Substitutions in a minibinder against a cupin domain protein

A histidine, set where a strand gives way to a helix, is the landmark of this site on the target, a cupin domain-containing protein from Lactiplantibacillus plantarum. All structures and effects of substitutions here are computed, not measured.

Target sequence: RTSKIEFVSVKLNLGNHTIMNNVSDHDDDQGGFEMAVTKIDLKTTMTYREHAITSKSFARKLGIELPFAMYAMAAGESISAEQSTLTRLFEVVDGTLTVRLATETDQEVHAGEMLVVPAHTVHTLVAEQPCQFIQLETK

Starting minibinder, 69 residues: EREELMAVLLELLEEVRPIIDELIREFFALDVDEIVAEINIGGYRLRIMVYYDPETGEVWLEPSIRRLN

The two are predicted to dock like this:
Amino acid sequence: RTSKIEFVSVKLNLGNHTIMNNVSDHDDDQGGFEMAVTKIDLKTTMTYREHAITSKSFARKLGIELPFAMYAMAAGESISAEQSTLTRLFEVVDGTLTVRLATETDQEVHAGEMLVVPAHTVHTLVAEQPCQFIQLETK
Amino acid sequence: EREELMAVLLELLEEVRPIIDELIREFFALDVDEIVAEINIGGYRLRIMVYYDPETGEVWLEPSIRRLN
Repeated sequence: RTSKIEFVSVKLNLGNHTIMNNVSDHDDDQGGFEMAVTKIDLKTTMTYREHAITSKSFARKLGIELPFAMYAMAAGESISAEQSTLTRLFEVVDGTLTVRLATETDQEVHAGEMLVVPAHTVHTLVAEQPCQFIQLETK
Repeated sequence: EREELMAVLLELLEEVRPIIDELIREFFALDVDEIVAEINIGGYRLRIMVYYDPETGEVWLEPSIRRLN
């Protein structure tokens, strides 16, 4: 077996989606538009899928300049050997997220709790049972 | 071989079409730049991305597969 071709993809255009065009179609004030206040329903934003990990990365047009995403992980899923040059904050919305650390005791983060993982800290995210969480990065 | 793996991808896409339709619907219902689903199926890891390209304003659907280890 050759390892040279282990991956294939296709790419399909779903259309043009210019974020700013929808804000001022009939109220064009020469670039005088403002960001809307947006509510995100943490309990309904994510859907669990069997044997799957789903993530949603929020739009920069919401004024969120650093990575901000929600995840839903099925039982038995993991995201291995992660680290960032930024501080990561994990806030669990549903279930329990296990965060494995190389030189420290594993951390179990329950719904309603947050874990702060410093920059350059290798961690593995494990869902022994289904879980949903928010991942933010900051300086 | 690339042609064989591509044929598998196309076949799996038909199998998971309801999931793809849901992801597209969810993408346009929310203000997100990207939705990714990764799913184990048939000895493969299927990755389905729907994302916004800020340079062009285009939205893309990019499914991919790789063999499981």

That histidine is target His17. The binder's third strand pairs with the target from Val8 up to it, its first strand pairs with target His51 through Ser57, and its helix reaches both stretches. Below, residues belong to the binder unless marked as the target's.

1. Is the target predicted to be bound less tightly after A37V and L61E? Yes, far less tightly, so the starting design stays. Ala37 only grazes target Ile53 and Thr54, whereas Leu61 pairs with the backbone of target Leu12 and packs against target Leu12 and Leu14. The variant cannot be placed reliably. A carboxylate among leucines is a plausible cause, though Val37 may contribute.

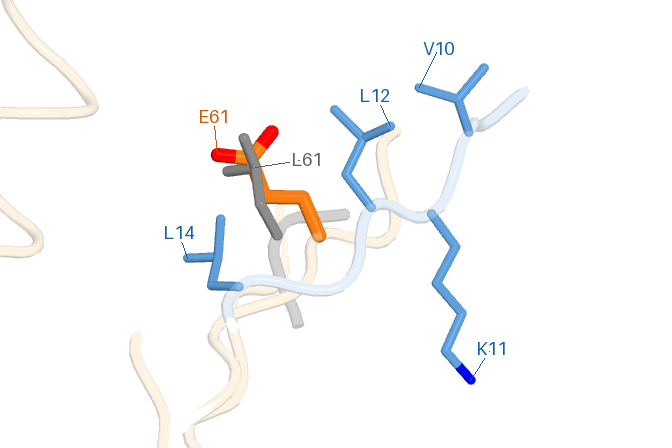
L61E, laid onto the earlier pose, beside target Val10, Lys11, Leu12 and Leu14, with the old side chain gray, the new orange and the target blue. Here and below, any dashes link polar atoms that lie close in one sampled model; the discussion ignores those that don't recur across predictions.

2. What should we expect from L9N and I65L? Binding is likely comparable, and neither is kept. Asn9 gives up leucine's packing on target Val8, Ser9 and Val10. The pose shifts, and the backbone hydrogen bond at position 65 moves from target Val8 to target Ile5. Fresh contacts, including Phe28 against target Leu14, may compensate.

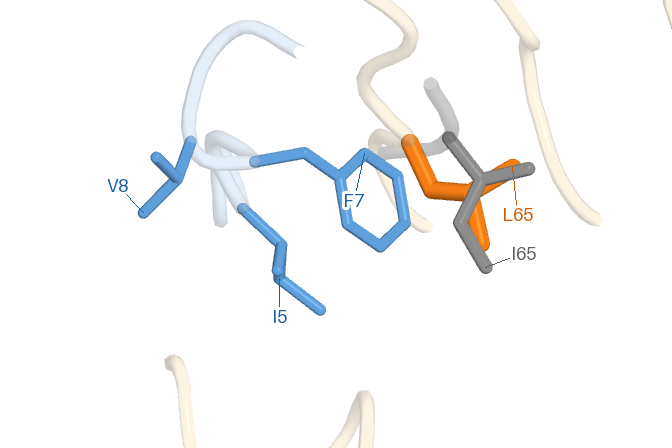
I65L beside target Ile5, Phe7 and Val8.

3. Is the variant with F28A and S64H predicted to bind more strongly? No, it appears comparable and is set aside. Phe28 only brushes target Leu14 and His17, while Ala28 rests on target Met20. His64 retains serine's contact with target Ser9 but not with target Phe7. These exchanges seem to matter little.

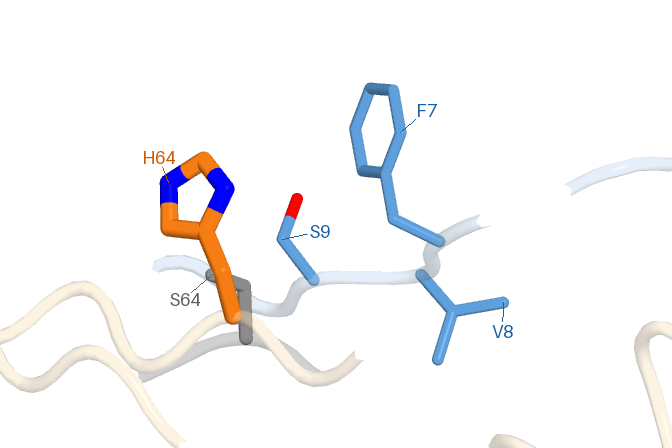
S64H beside target Phe7, Val8 and Ser9.

4. Can E26Q, D31P and I65V be expected to benefit binding? Yes, the prediction improves, and this becomes the best design so far. In the loop, Asp31's salt bridge to target Lys61 gives way to proline packing on target Phe58 and Leu62. Gln26 replaces salt bridges to target Arg49 and Lys56 with a hydrogen bond to that lysine, and Val65 stays paired with target Val8. A rigid, nonpolar proline may suit its hydrophobic neighbours, but the credit belongs to the set.

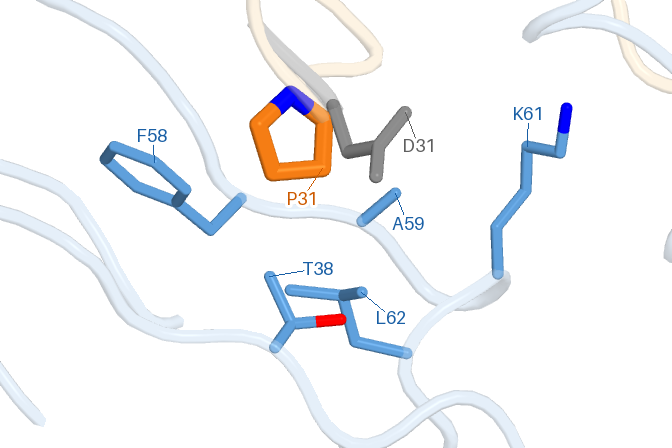
D31P beside target Phe58, Ala59, Lys61 and Leu62.

5. Will the modelled hold on the target loosen after M6V and E34S? No, it is about equally tight, and neither is adopted. The shorter Val6 reaches target Val8 but loses target Val10. Ser34 preserves the backbone pairing with target Ser57 and adds a hydrogen bond to it, without evident net benefit.

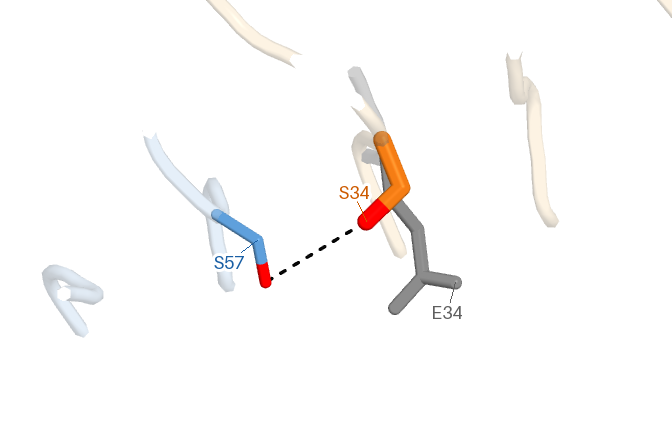
E34S beside target Ser57.

6. How should Y52E and P63V compare with the best design so far? Binding is likely improved, and both are carried forward. Tyr52 has no lasting contact, whereas Glu52 hydrogen-bonds to and packs against target His17, makes a backbone hydrogen bond to target Arg60 and forms a salt bridge with target Lys61. Val63 keeps the pairing with target Val10 but loses proline's packing there. An acid plausibly suits this basic patch, although the trial does not isolate it.

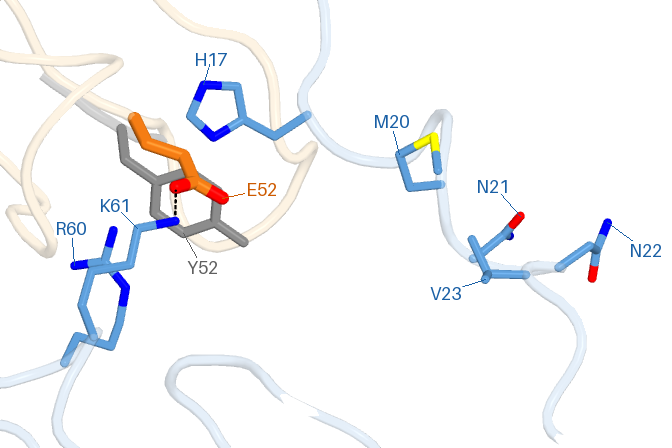
Y52E beside target His17, Met20, Arg60 and Lys61.

7. Are E52W and W60E predicted to strengthen binding? No, it appears comparable, so Glu52 and Trp60 stay. Trp52 loses the glutamate's contacts. Glu60 still lies against target Lys11 and Asn13, trading packing on target Leu12 for a hydrogen bond to that asparagine. Either gains offset losses, or Glu52's contacts matter less than they seem to.

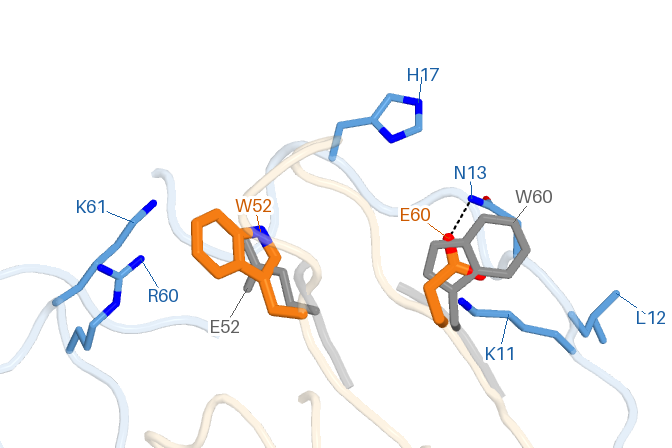
W60E and E52W beside target Lys11, Leu12, Asn13, His17, Arg60 and Lys61.

8. Can V59H and E62Y be regarded as beneficial? No, they are predicted to be inconsequential and are dropped. His59 remains paired with target Leu14 but lacks valine's packing on target Leu14 and His17, and Gly57 loses its backbone bond to target His17. Tyr62 settles against target Ser9, which glutamate scarcely reaches, perhaps making up the difference.

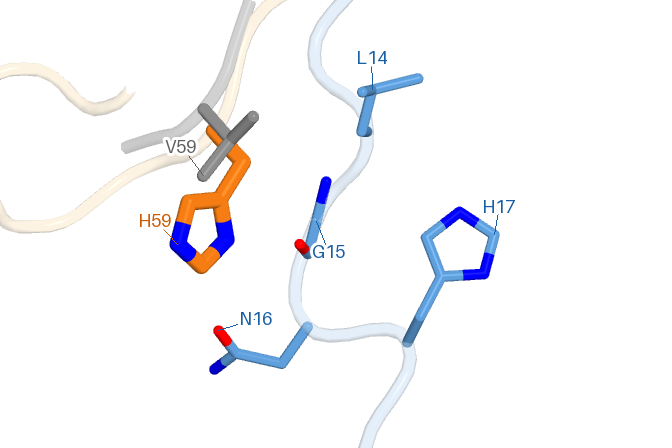
V59H beside target Leu14, Gly15, Asn16 and His17.

9. Is the target expected to be bound less tightly after Q26E and N40T? No, more tightly, making this the best design so far. Glu26 turns a hydrogen bond with target Lys56 back into a salt bridge, while Thr40 maintains the pairing with target His51. Elsewhere, Pro31 and Arg45 gain hydrogen bonds to the backbones of target Ala59 and His51, respectively. The restored charge pair may help, but its effect cannot be separated from threonine's.

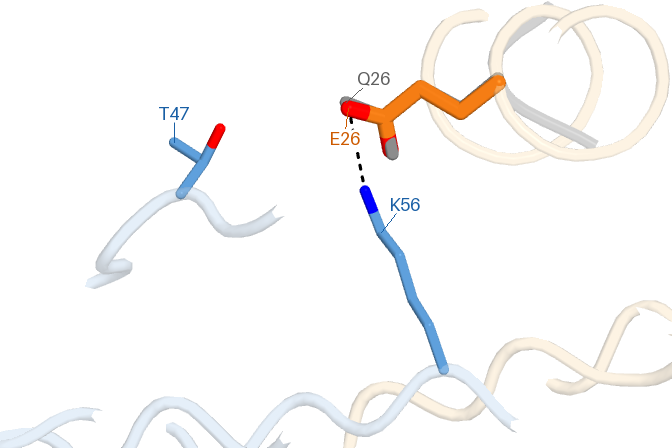
Q26E beside target Thr47 and Lys56.

10. What is the expected outcome of F27D and F28H? Binding is likely much impaired, and both are rejected. Position 27 hardly meets the target before or after. His28 keeps phenylalanine's contact with target Met20 but loses target His17. The pose shifts, and Glu26 and Leu30 let go of target Lys56. Making neighbouring aromatics polar may disturb how the helix sits, an inference that the direct contacts cannot settle.

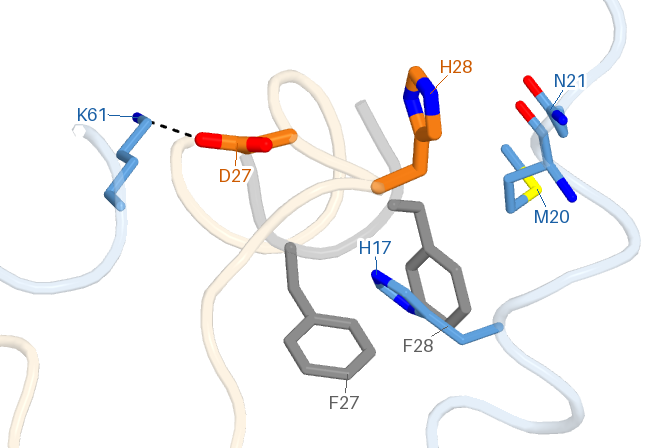
F28H and F27D, with the old binder laid onto the new pose, beside target His17, Met20, Asn21 and Lys61.

11. Is the variant with I19V and D33N predicted to bind more strongly? No, it appears comparable and is not retained. Val19 leans on target Arg49 as isoleucine does. Asn33 preserves aspartate's hydrogen bonds to the backbones of target Ser57 and Arg60, suggesting that a charge is dispensable here.

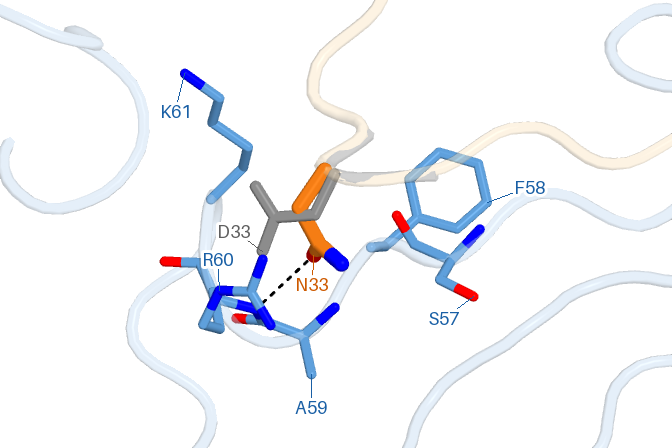
D33N beside target Ser57, Phe58, Ala59 and Arg60.

12. Do I39M and W60Y benefit engagement of the target? No, their computed effect is negligible, and neither is kept. Met39 takes over isoleucine's packing on target Ala52. Tyr60 covers target Lys11 and Asn13 but, unlike tryptophan, misses target Leu12. As with Glu60 earlier, the large ring seems replaceable.

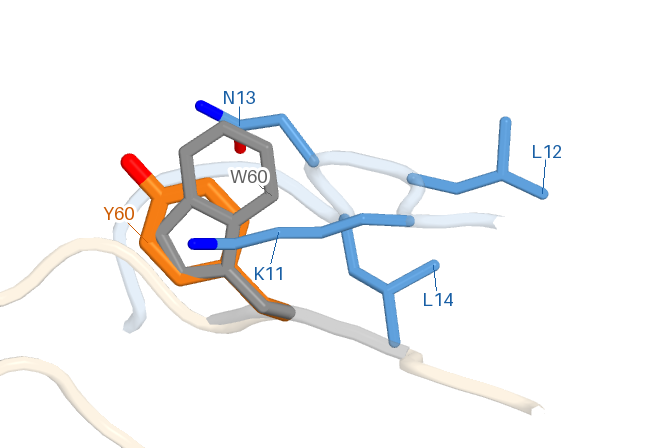
W60Y beside target Lys11, Leu12, Asn13 and Leu14.

13. Will predicted binding weaken after E26D, I39Y and E62R? Yes, it weakens, and the set is discarded. Asp26 still bridges to target Lys56 and Tyr39 still meets target Ala52, while Arg62, replacing a loosely engaged glutamate, reaches target Phe7. But the pose shifts, and Leu5 and Met6 lose target Val8. A shorter acid or bulkier ring might force that movement, though no single substitution can be blamed.

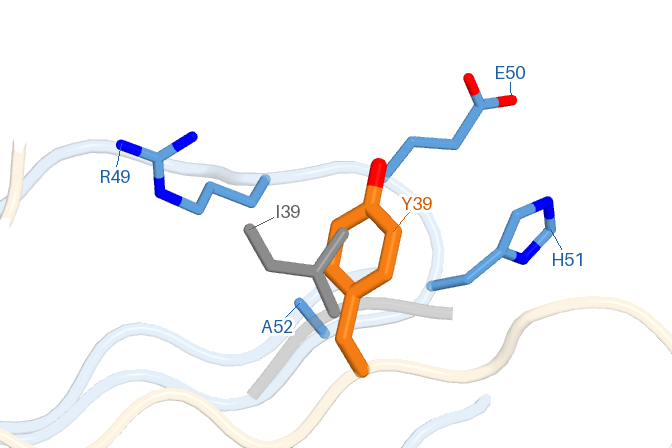
I39Y beside target Arg49, Glu50, His51 and Ala52.

14. How are M6L, I19W and V36H expected to fare? Binding is likely comparable, so the best design so far stands. Leu6 holds target Val8 but not target Val10, and Trp19 inherits the packing on target Arg49. His36 pairs with target Ser55 just as valine does, probably because that bond needs only the backbone.

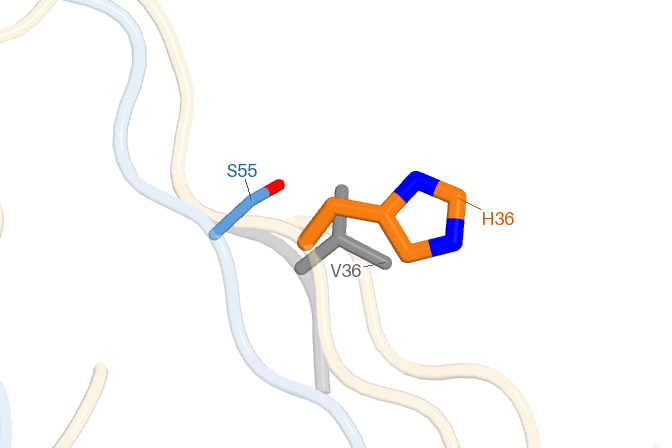
V36H beside target Ser55.

15. Are L5M, L23Y and E52D predicted to give stronger binding? No, it appears comparable, and they are left behind. Met5 keeps target Val8 but loses target Phe7. Tyr23 hydrogen-bonds to target Arg49, which leucine only skims. Asp52 exchanges target His17 for salt bridges with target Arg60 and Lys61, so new charge pairs need not bring a net gain.

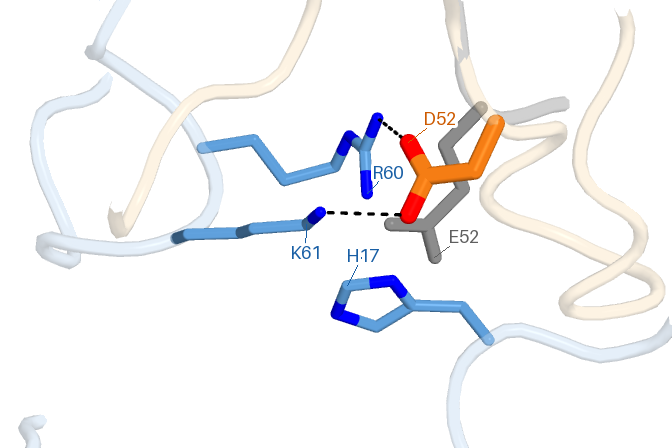
E52D beside target His17, Arg60 and Lys61.

16. Can E38K and E58Q be counted as helpful? No, they make little predicted difference and are not adopted. Lys38 keeps the backbone pairing with target Ile53 despite the reversed charge, and Gln58 keeps the hydrogen bond to target Asn13. Neither interaction appears to require an acid.

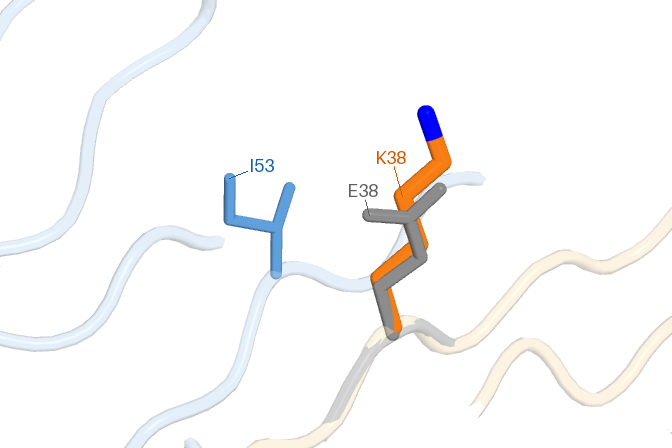
E38K beside target Ile53.

17. Is the target predicted to be held less tightly after E26R and V59R? Yes, less tightly, so both are rejected. Arg26 replaces the salt bridge to target Lys56 with a nearby like charge. Arg59 stays paired with target Leu14 but loses valine's packing and approaches target Lys61. Since His59 loses that packing without evident cost, repulsion at either position is a reasonable explanation.

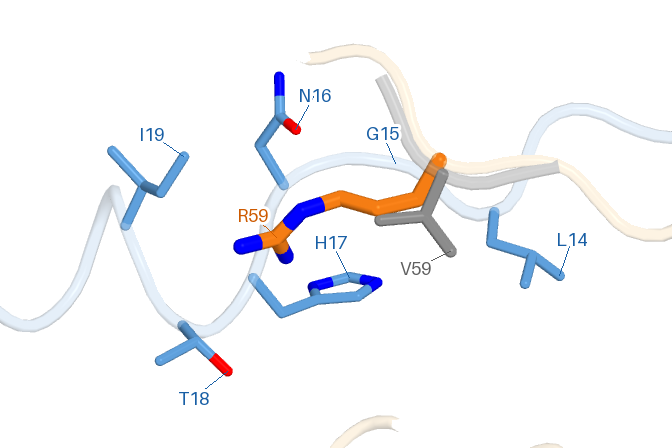
V59R beside target Leu14, Gly15, Asn16 and His17.

18. What outcome is expected for L9F, I19L and F28I? Binding is likely comparable, and none is kept. Phe9 covers target Val8, Ser9 and Val10 as leucine does, and Leu19 stays against target Arg49. Ile28 retains target Met20 while losing target His17. These helix positions seem to accept nonpolar side chains of different shapes.

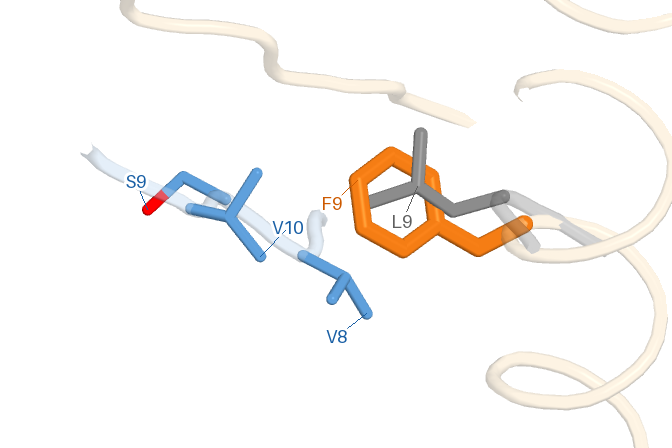
L9F beside target Val8, Ser9 and Val10.

19. Is the variant with E62D and V63P predicted to bind more strongly? No, it appears comparable and is set aside. Asp62 packs against target Lys11, which glutamate only grazes. Pro63 regains packing on target Val10, with the backbone bond intact. This hints that valine contributes little in trial 6, although Asp62 clouds the comparison.

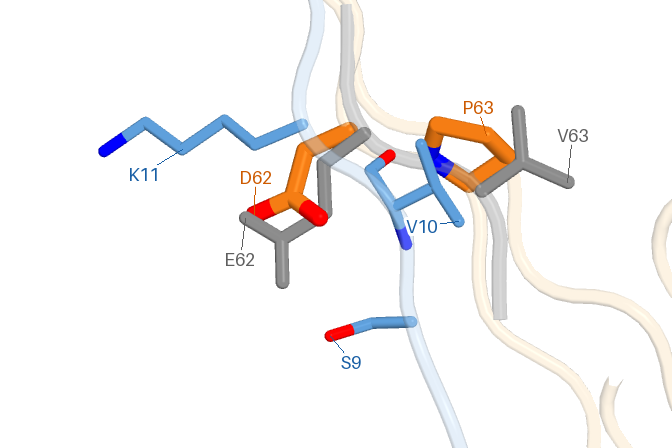
V63P and E62D beside target Ser9, Val10 and Lys11.

The best design overall comes from trial 9 and is predicted to bind far better than the start. It carries D31P, N40T, Y52E, P63V and I65V, with glutamate back at position 26.

Final sequence: EREELMAVLLELLEEVRPIIDELIREFFALPVDEIVAEITIGGYRLRIMVYEDPETGEVWLEVSVRRLN

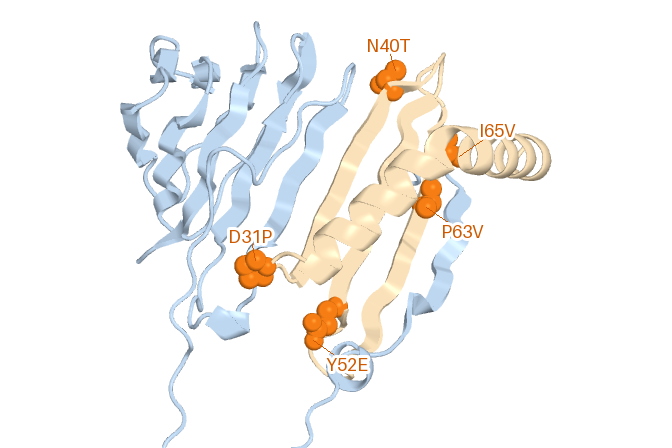
The whole final complex, with the target pale blue, the binder pale orange and side chains that differ from the start as orange spheres.

So what does this target want? The predictions favor backbone pairing along both stretches: positions 33, 34, 36, 38 and 40 against target Ser57 back to His51, and positions 57, 59, 61, 63 and 65 against target His17 back to Val8. Many of these accept quite different side chains. Around that framework, the favored design has leucine at 61 against target Leu14, proline at 31 against target Leu62, glutamate at 26 facing target Lys56, and nonpolar residues at 27 and 28. An acid at 52 fits near target His17, Arg60 and Lys61, though it does not appear essential.

The predictions disfavor combinations that put an acid at 61, polar residues at both 27 and 28, arginines at 26 and 59 near the target's lysines, or Asp26 with Tyr39 and Arg62. Because every trial changes several positions, each preference for an individual residue remains an inference.